Q: What surface of the target does this antibody Fv cover?

A: The target is a DUF370 domain-containing protein from Bacillota. The Fv covers a helix of alanines and charged residues, the loop that follows it, and parts of nearby strands. All structures and outcomes here are computed predictions about the interface, not measurements.

Q: The target sequence is: MYLHLGGDRLVLLSQVVAIMEAGSSAMRAYAARAEAEGKLDPCRDGQVHAYVVTRDRVYASAISAATLQRRAVLAGRGLLNEG

The starting Fv, numbered sequentially along each chain, is: VH: EVQLQQSGPELVQPGASVKISCKTSGYTFNIGLMHWVKQSHGKSLEWIGGIGLEVDVTSYKQSFKDKATLTVDKSSSTAYMELNSLTSEDSAVYYCATTNFGYWGQGTLVTVSA VL: DILLTQSPAILSVSPGERVSFSCRASQSVDNRLHWFQQRINGSPRLLIEYASRSISGIPSRFSGSGSGTDFTLTINSVESEDIADYYCQQSYSGVPTFGSGTKLEIK

What does heavy-chain G32→N + light-chain E49→R + light-chain Y92→N do?

A: The modelled interaction stays about the same. In CDR-H1, heavy-chain N32 rests against target A32 and hydrogen-bonds to target Y51, while light-chain N92 gains a backbone hydrogen bond with target R57. The framework salt bridge from light-chain E49 to target R44 disappears, so gains and losses may cancel.

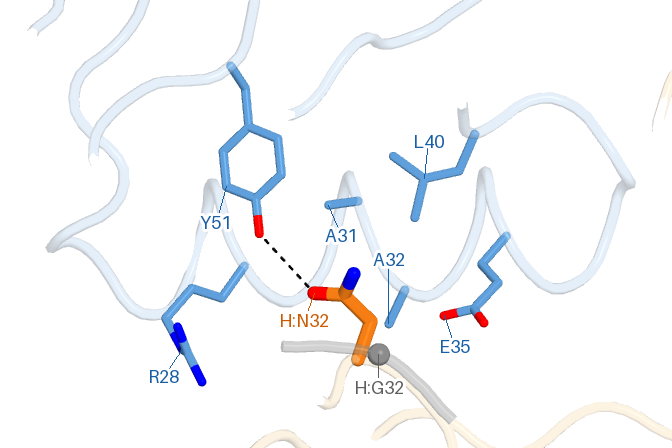
Heavy-chain G32→N is shown with the old residue in gray, the new one in orange, and target residues including A32, E35 and Y51 in blue. Throughout, dashed lines are the polar contacts of just the one model drawn; the text counts only contacts that most of the models share.

Q: And heavy-chain T99→Y, in CDR-H3?

A: The predicted effect is neutral. Threonine lies against target E35 and P42, whereas tyrosine meets target R44 and hydrogen-bonds to the backbone of target C43, apparently an even trade.

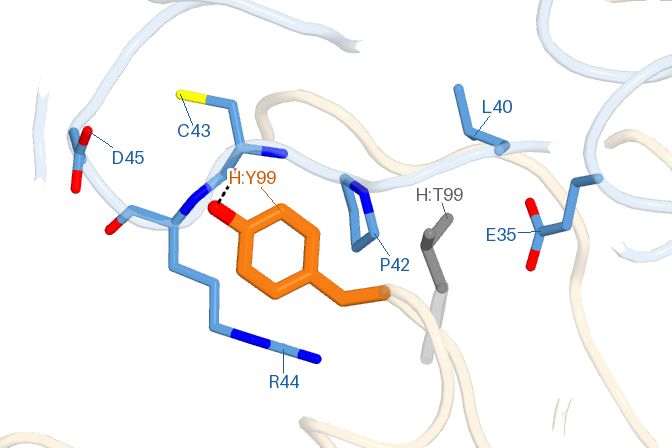
Heavy-chain T99→Y appears beside target E35, P42, C43 and R44.

Q: What about heavy-chain N30→Y + heavy-chain T99→S + light-chain R32→G?

A: This variant is less likely to bind, by the model. It cannot be placed reliably, so its contacts are unknown. Serine lacks threonine's methyl group near target P42, and glycine removes the side chain that lies against target R57, but no single change can be blamed.

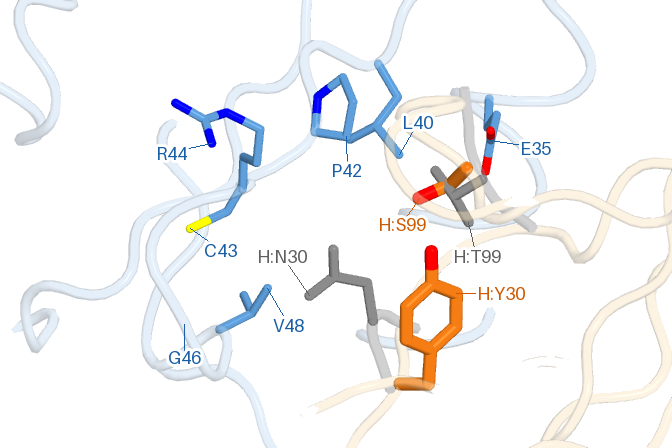
Heavy-chain T99→S + heavy-chain N30→Y are drawn with target E35, P42 and G46.

Q: How does heavy-chain L33→G fare alone?

A: The modelled interaction gets much weaker, and no dependable pose emerges. In the parent sequence, this CDR-H1 leucine covers target E35 and A36 and makes a backbone hydrogen bond with that glutamate. Glycine probably both removes the packing and loosens the loop.

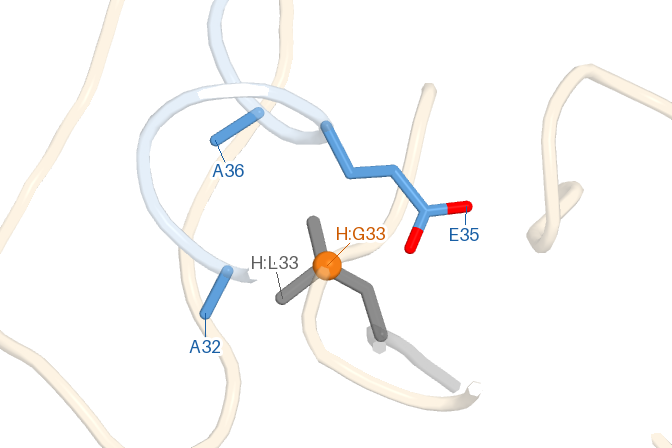
Heavy-chain L33→G is shown with target A32, E35 and A36.

Q: What comes of heavy-chain T28→A + heavy-chain N30→E + heavy-chain T99→W + light-chain R32→Q?

A: The predicted effect is strongly negative, with the pose uncertain. Heavy-chain T28 and N30 have no consistent contacts to lose. Tryptophan might fit poorly near target E35 and P42, but tyrosine is tolerated there, so bulk alone is a doubtful explanation.

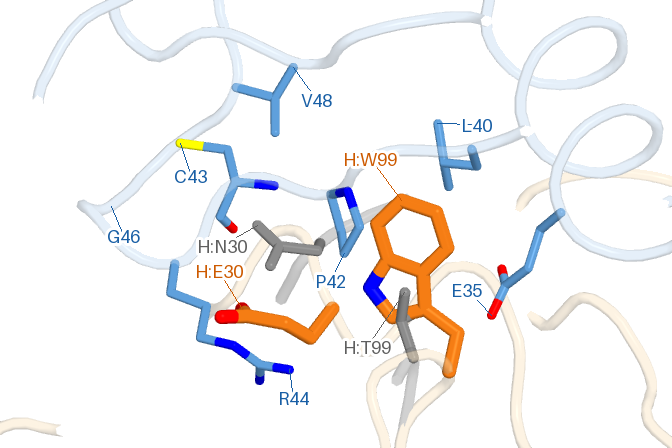
Heavy-chain T99→W + heavy-chain N30→E are overlaid on the parent pose near target E35, P42 and R44.

Q: And heavy-chain H35→K + heavy-chain V55→L + light-chain E49→T?

A: By the model, binding becomes far less likely. The original residues supply, respectively, a hydrogen bond to target E35, packing against target R28 and A29, and the salt bridge to target R44. Without a trustworthy structure, the cause stays open.

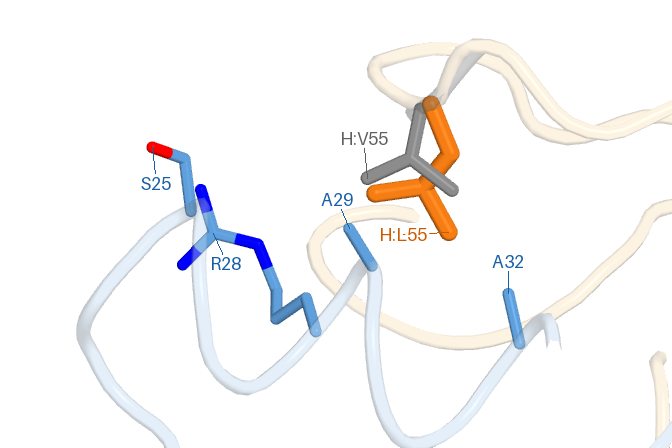
Heavy-chain V55→L appears with target R28, A29 and A32.

Q: What happens with heavy-chain G32→Y + H35→D + N100→H + G102→D?

A: The modelled interaction weakens greatly, and the Fv has no settled placement. Aspartate replacing heavy-chain H35 could repel target E35, the histidine's hydrogen-bond partner, though this variant does not separate that change from the others.

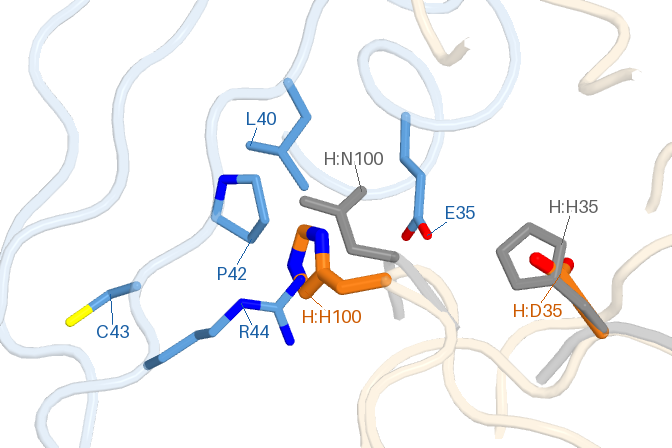
Heavy-chain N100→H + H35→D are overlaid on the parent pose beside target E35, L40 and P42.

Q: How about heavy-chain G32→N + heavy-chain L33→N + heavy-chain V55→L + light-chain R32→Y?

A: A large negative effect is predicted, and the new contacts are unresolved. Polar asparagine may be a poor substitute for leucine over target E35 and A36, although the other changes could contribute.

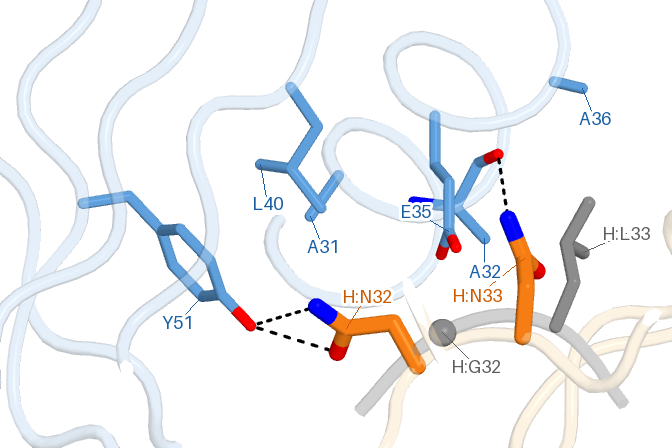
Heavy-chain L33→N + G32→N are shown with target A32, E35, A36 and Y51.

Q: What does heavy-chain N30→K + V55→I + S59→L give?

A: The model makes it much less likely to bind and offers no reliable pose. In CDR-H2, heavy-chain V55 sits against the target helix and heavy-chain S59 grazes target A36. Larger side chains might crowd the helix, but that is conjecture.

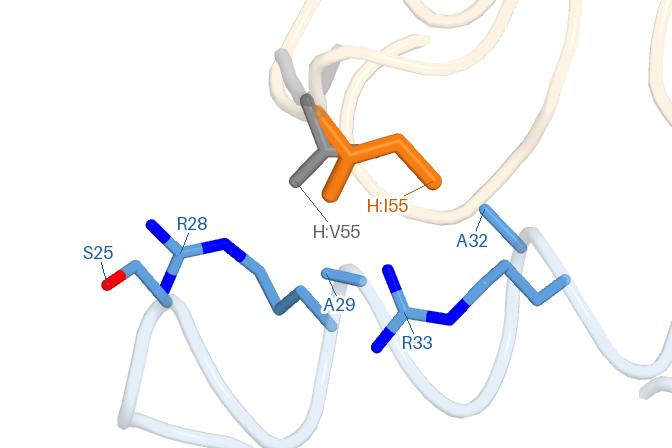
Heavy-chain V55→I is overlaid on the parent pose near target R28, A29 and A32.

Q: And heavy-chain I31→M?

A: Predicted binding is essentially unchanged. Isoleucine leans on target R28, while methionine only brushes target Y51, suggesting that this side-chain packing is dispensable.

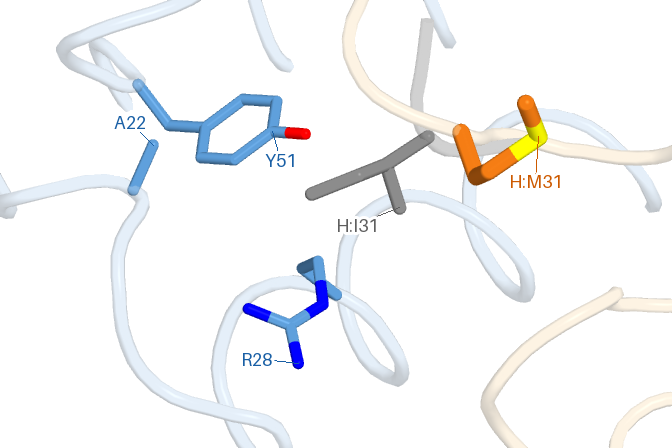
Heavy-chain I31→M is drawn with target A22, R28 and Y51.

Q: What about heavy-chain L33→W?

A: The modelled interaction gets weaker. Tryptophan still covers target E35 and A36 but loses the backbone hydrogen bond. Heavy-chain V55 also slips off target R28, and heavy-chain T99 off target E35. Taken with glycine, this suggests a site suited to a medium-sized hydrophobic residue.

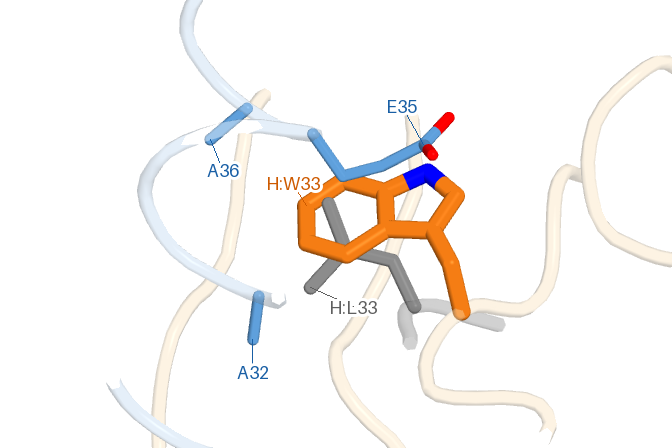
Heavy-chain L33→W appears against target A32, E35 and A36.

Q: How does heavy-chain G32→Y do by itself?

A: The modelled interaction gets much stronger, and this variant replaces the start as the parent sequence. Glycine hardly reaches the helix, whereas tyrosine nestles against target A31, A32 and L40 and hydrogen-bonds to target Y51. The ring seems to fill an empty hydrophobic patch. Heavy-chain N30, I31 and N100 also gain hydrogen bonds, though CDR-H2 loses some packing. The earlier variant containing this tyrosine presumably suffers from its accompanying changes.

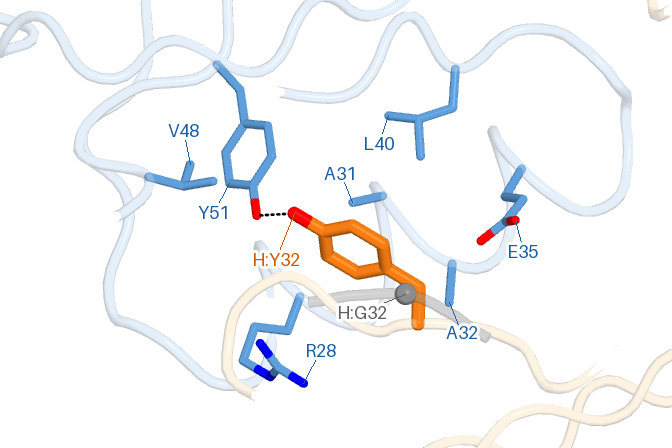
Heavy-chain G32→Y is shown among target A31, A32, L40 and Y51.

Q: What follows from heavy-chain Y32→F + light-chain R32→S + light-chain R53→Y?

A: The predicted effect is negative, so the parent sequence stays. Phenylalanine keeps the packing but has no hydroxyl to bond with target Y51, and heavy-chain L33 loses its backbone bond with target E35. The light-chain changes give up packing on target R57 and R9, plus a salt bridge to target D41. Any of these losses could matter.

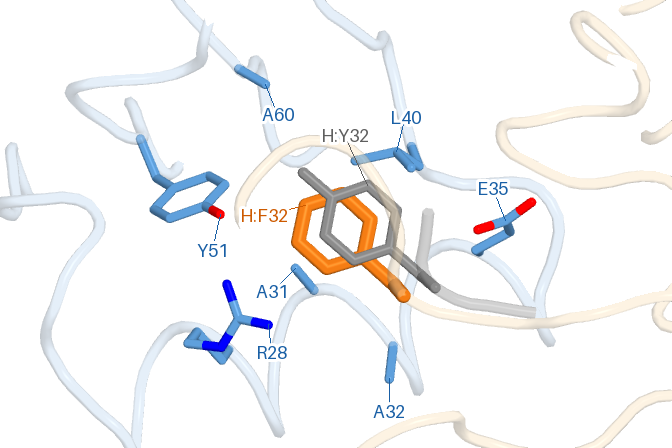
Heavy-chain Y32→F is drawn with target A31, A32, L40 and Y51.

Q: And heavy-chain E54→D + heavy-chain N100→Q + light-chain Y50→W?

A: This variant is more likely to bind, by the model, and becomes the parent sequence. Heavy-chain D54 preserves the salt bridge to target R28. The longer heavy-chain Q100 keeps asparagine's hydrogen bonds and adds packing against target E35 and L40. In CDR-L2, light-chain W50 hydrogen-bonds to target D41 instead of the target L40 backbone, and its broader ring reaches target R57. Light-chain R32 also no longer holds its positive charge near that arginine. Better packing and less repulsion may both help, but no change is isolated.

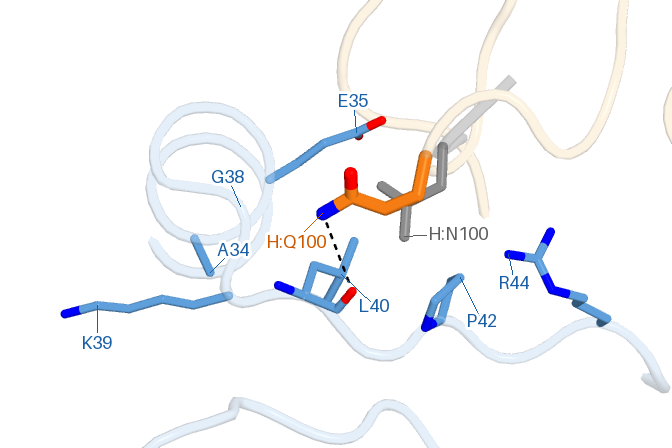
Heavy-chain N100→Q appears with target E35, L40 and P42.

Q: What about heavy-chain Y27→W + heavy-chain G102→Y + light-chain R32→N + light-chain P96→R?

A: The predicted effect is positive, and all four changes are kept. Heavy-chain Y102 lies against target R44, which glycine scarcely meets. Light-chain N32 hydrogen-bonds to target R57, replacing arginine's bonds to the backbone of target G38 and D56. In CDR-L3, where proline makes no lasting contact, light-chain R96 hydrogen-bonds to the backbone of target E35 and A36, plausibly using free carbonyls at the helix end. Heavy-chain W27 loses tyrosine's contact with target G46, and heavy-chain T99 trades backbone bonds for a side-chain bond and packing with target E35. The credit belongs to the set.

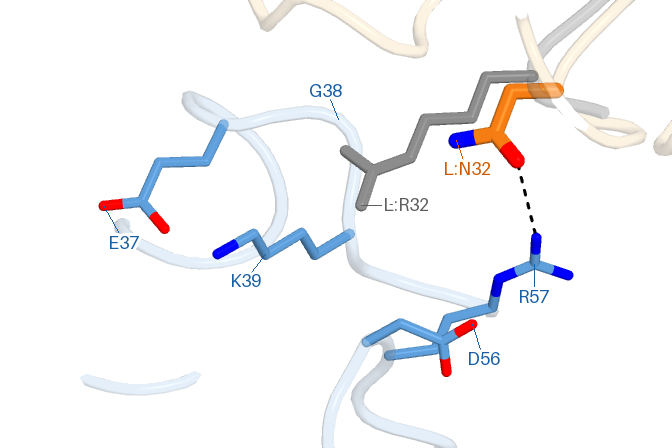
Light-chain R32→N is shown near target G38, D56 and R57.

Q: Which design is best overall?

A: That last variant, whose modelled interaction is far stronger than the start's and whose predicted interface is confident. It carries heavy-chain Y27→W + G32→Y + E54→D + N100→Q + G102→Y and light-chain R32→N + Y50→W + P96→R.

Its sequence is: VH: EVQLQQSGPELVQPGASVKISCKTSGWTFNIYLMHWVKQSHGKSLEWIGGIGLDVDVTSYKQSFKDKATLTVDKSSSTAYMELNSLTSEDSAVYYCATTQFYYWGQGTLVTVSA VL: DILLTQSPAILSVSPGERVSFSCRASQSVDNNLHWFQQRINGSPRLLIEWASRSISGIPSRFSGSGSGTDFTLTINSVESEDIADYYCQQSYSGVRTFGSGTKLEIK

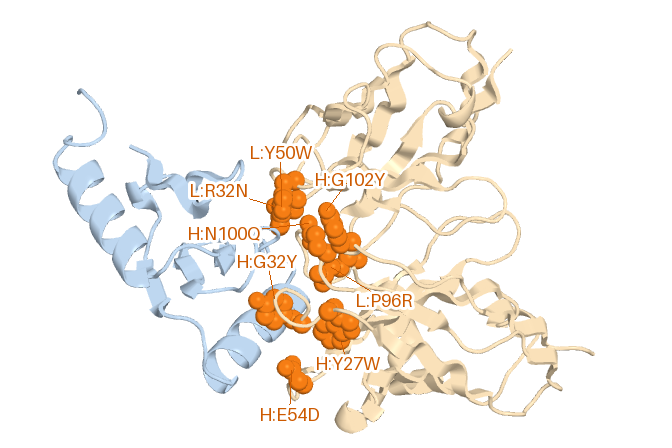
The whole final complex shows the target in pale blue and the binder in pale orange, with side chains that differ from the start as orange spheres.

Q: So what does this target want from a binder?

A: The predictions most clearly favor heavy-chain Y32, an aromatic ring against target A31, A32 and L40 with a hydroxyl for target Y51, beside a medium-sized hydrophobic residue, heavy-chain L33. The favored design surrounds target E35 with hydrogen-bond partners: heavy-chain H35, T99 and Q100, and light-chain R96. Acidic heavy-chain D54 and light-chain E49 pair with target R28 and R44, and basic light-chain R53 with target D41. With support only from grouped changes, the predictions also favor aromatic heavy-chain Y102 and light-chain W50 over the target loop, and neutral, polar light-chain N32 beside target R57.

They disfavor glycine or tryptophan in place of heavy-chain L33. Every combination replacing heavy-chain H35 or V55 also has much weaker predicted binding, so those positions deserve caution, although neither is changed alone.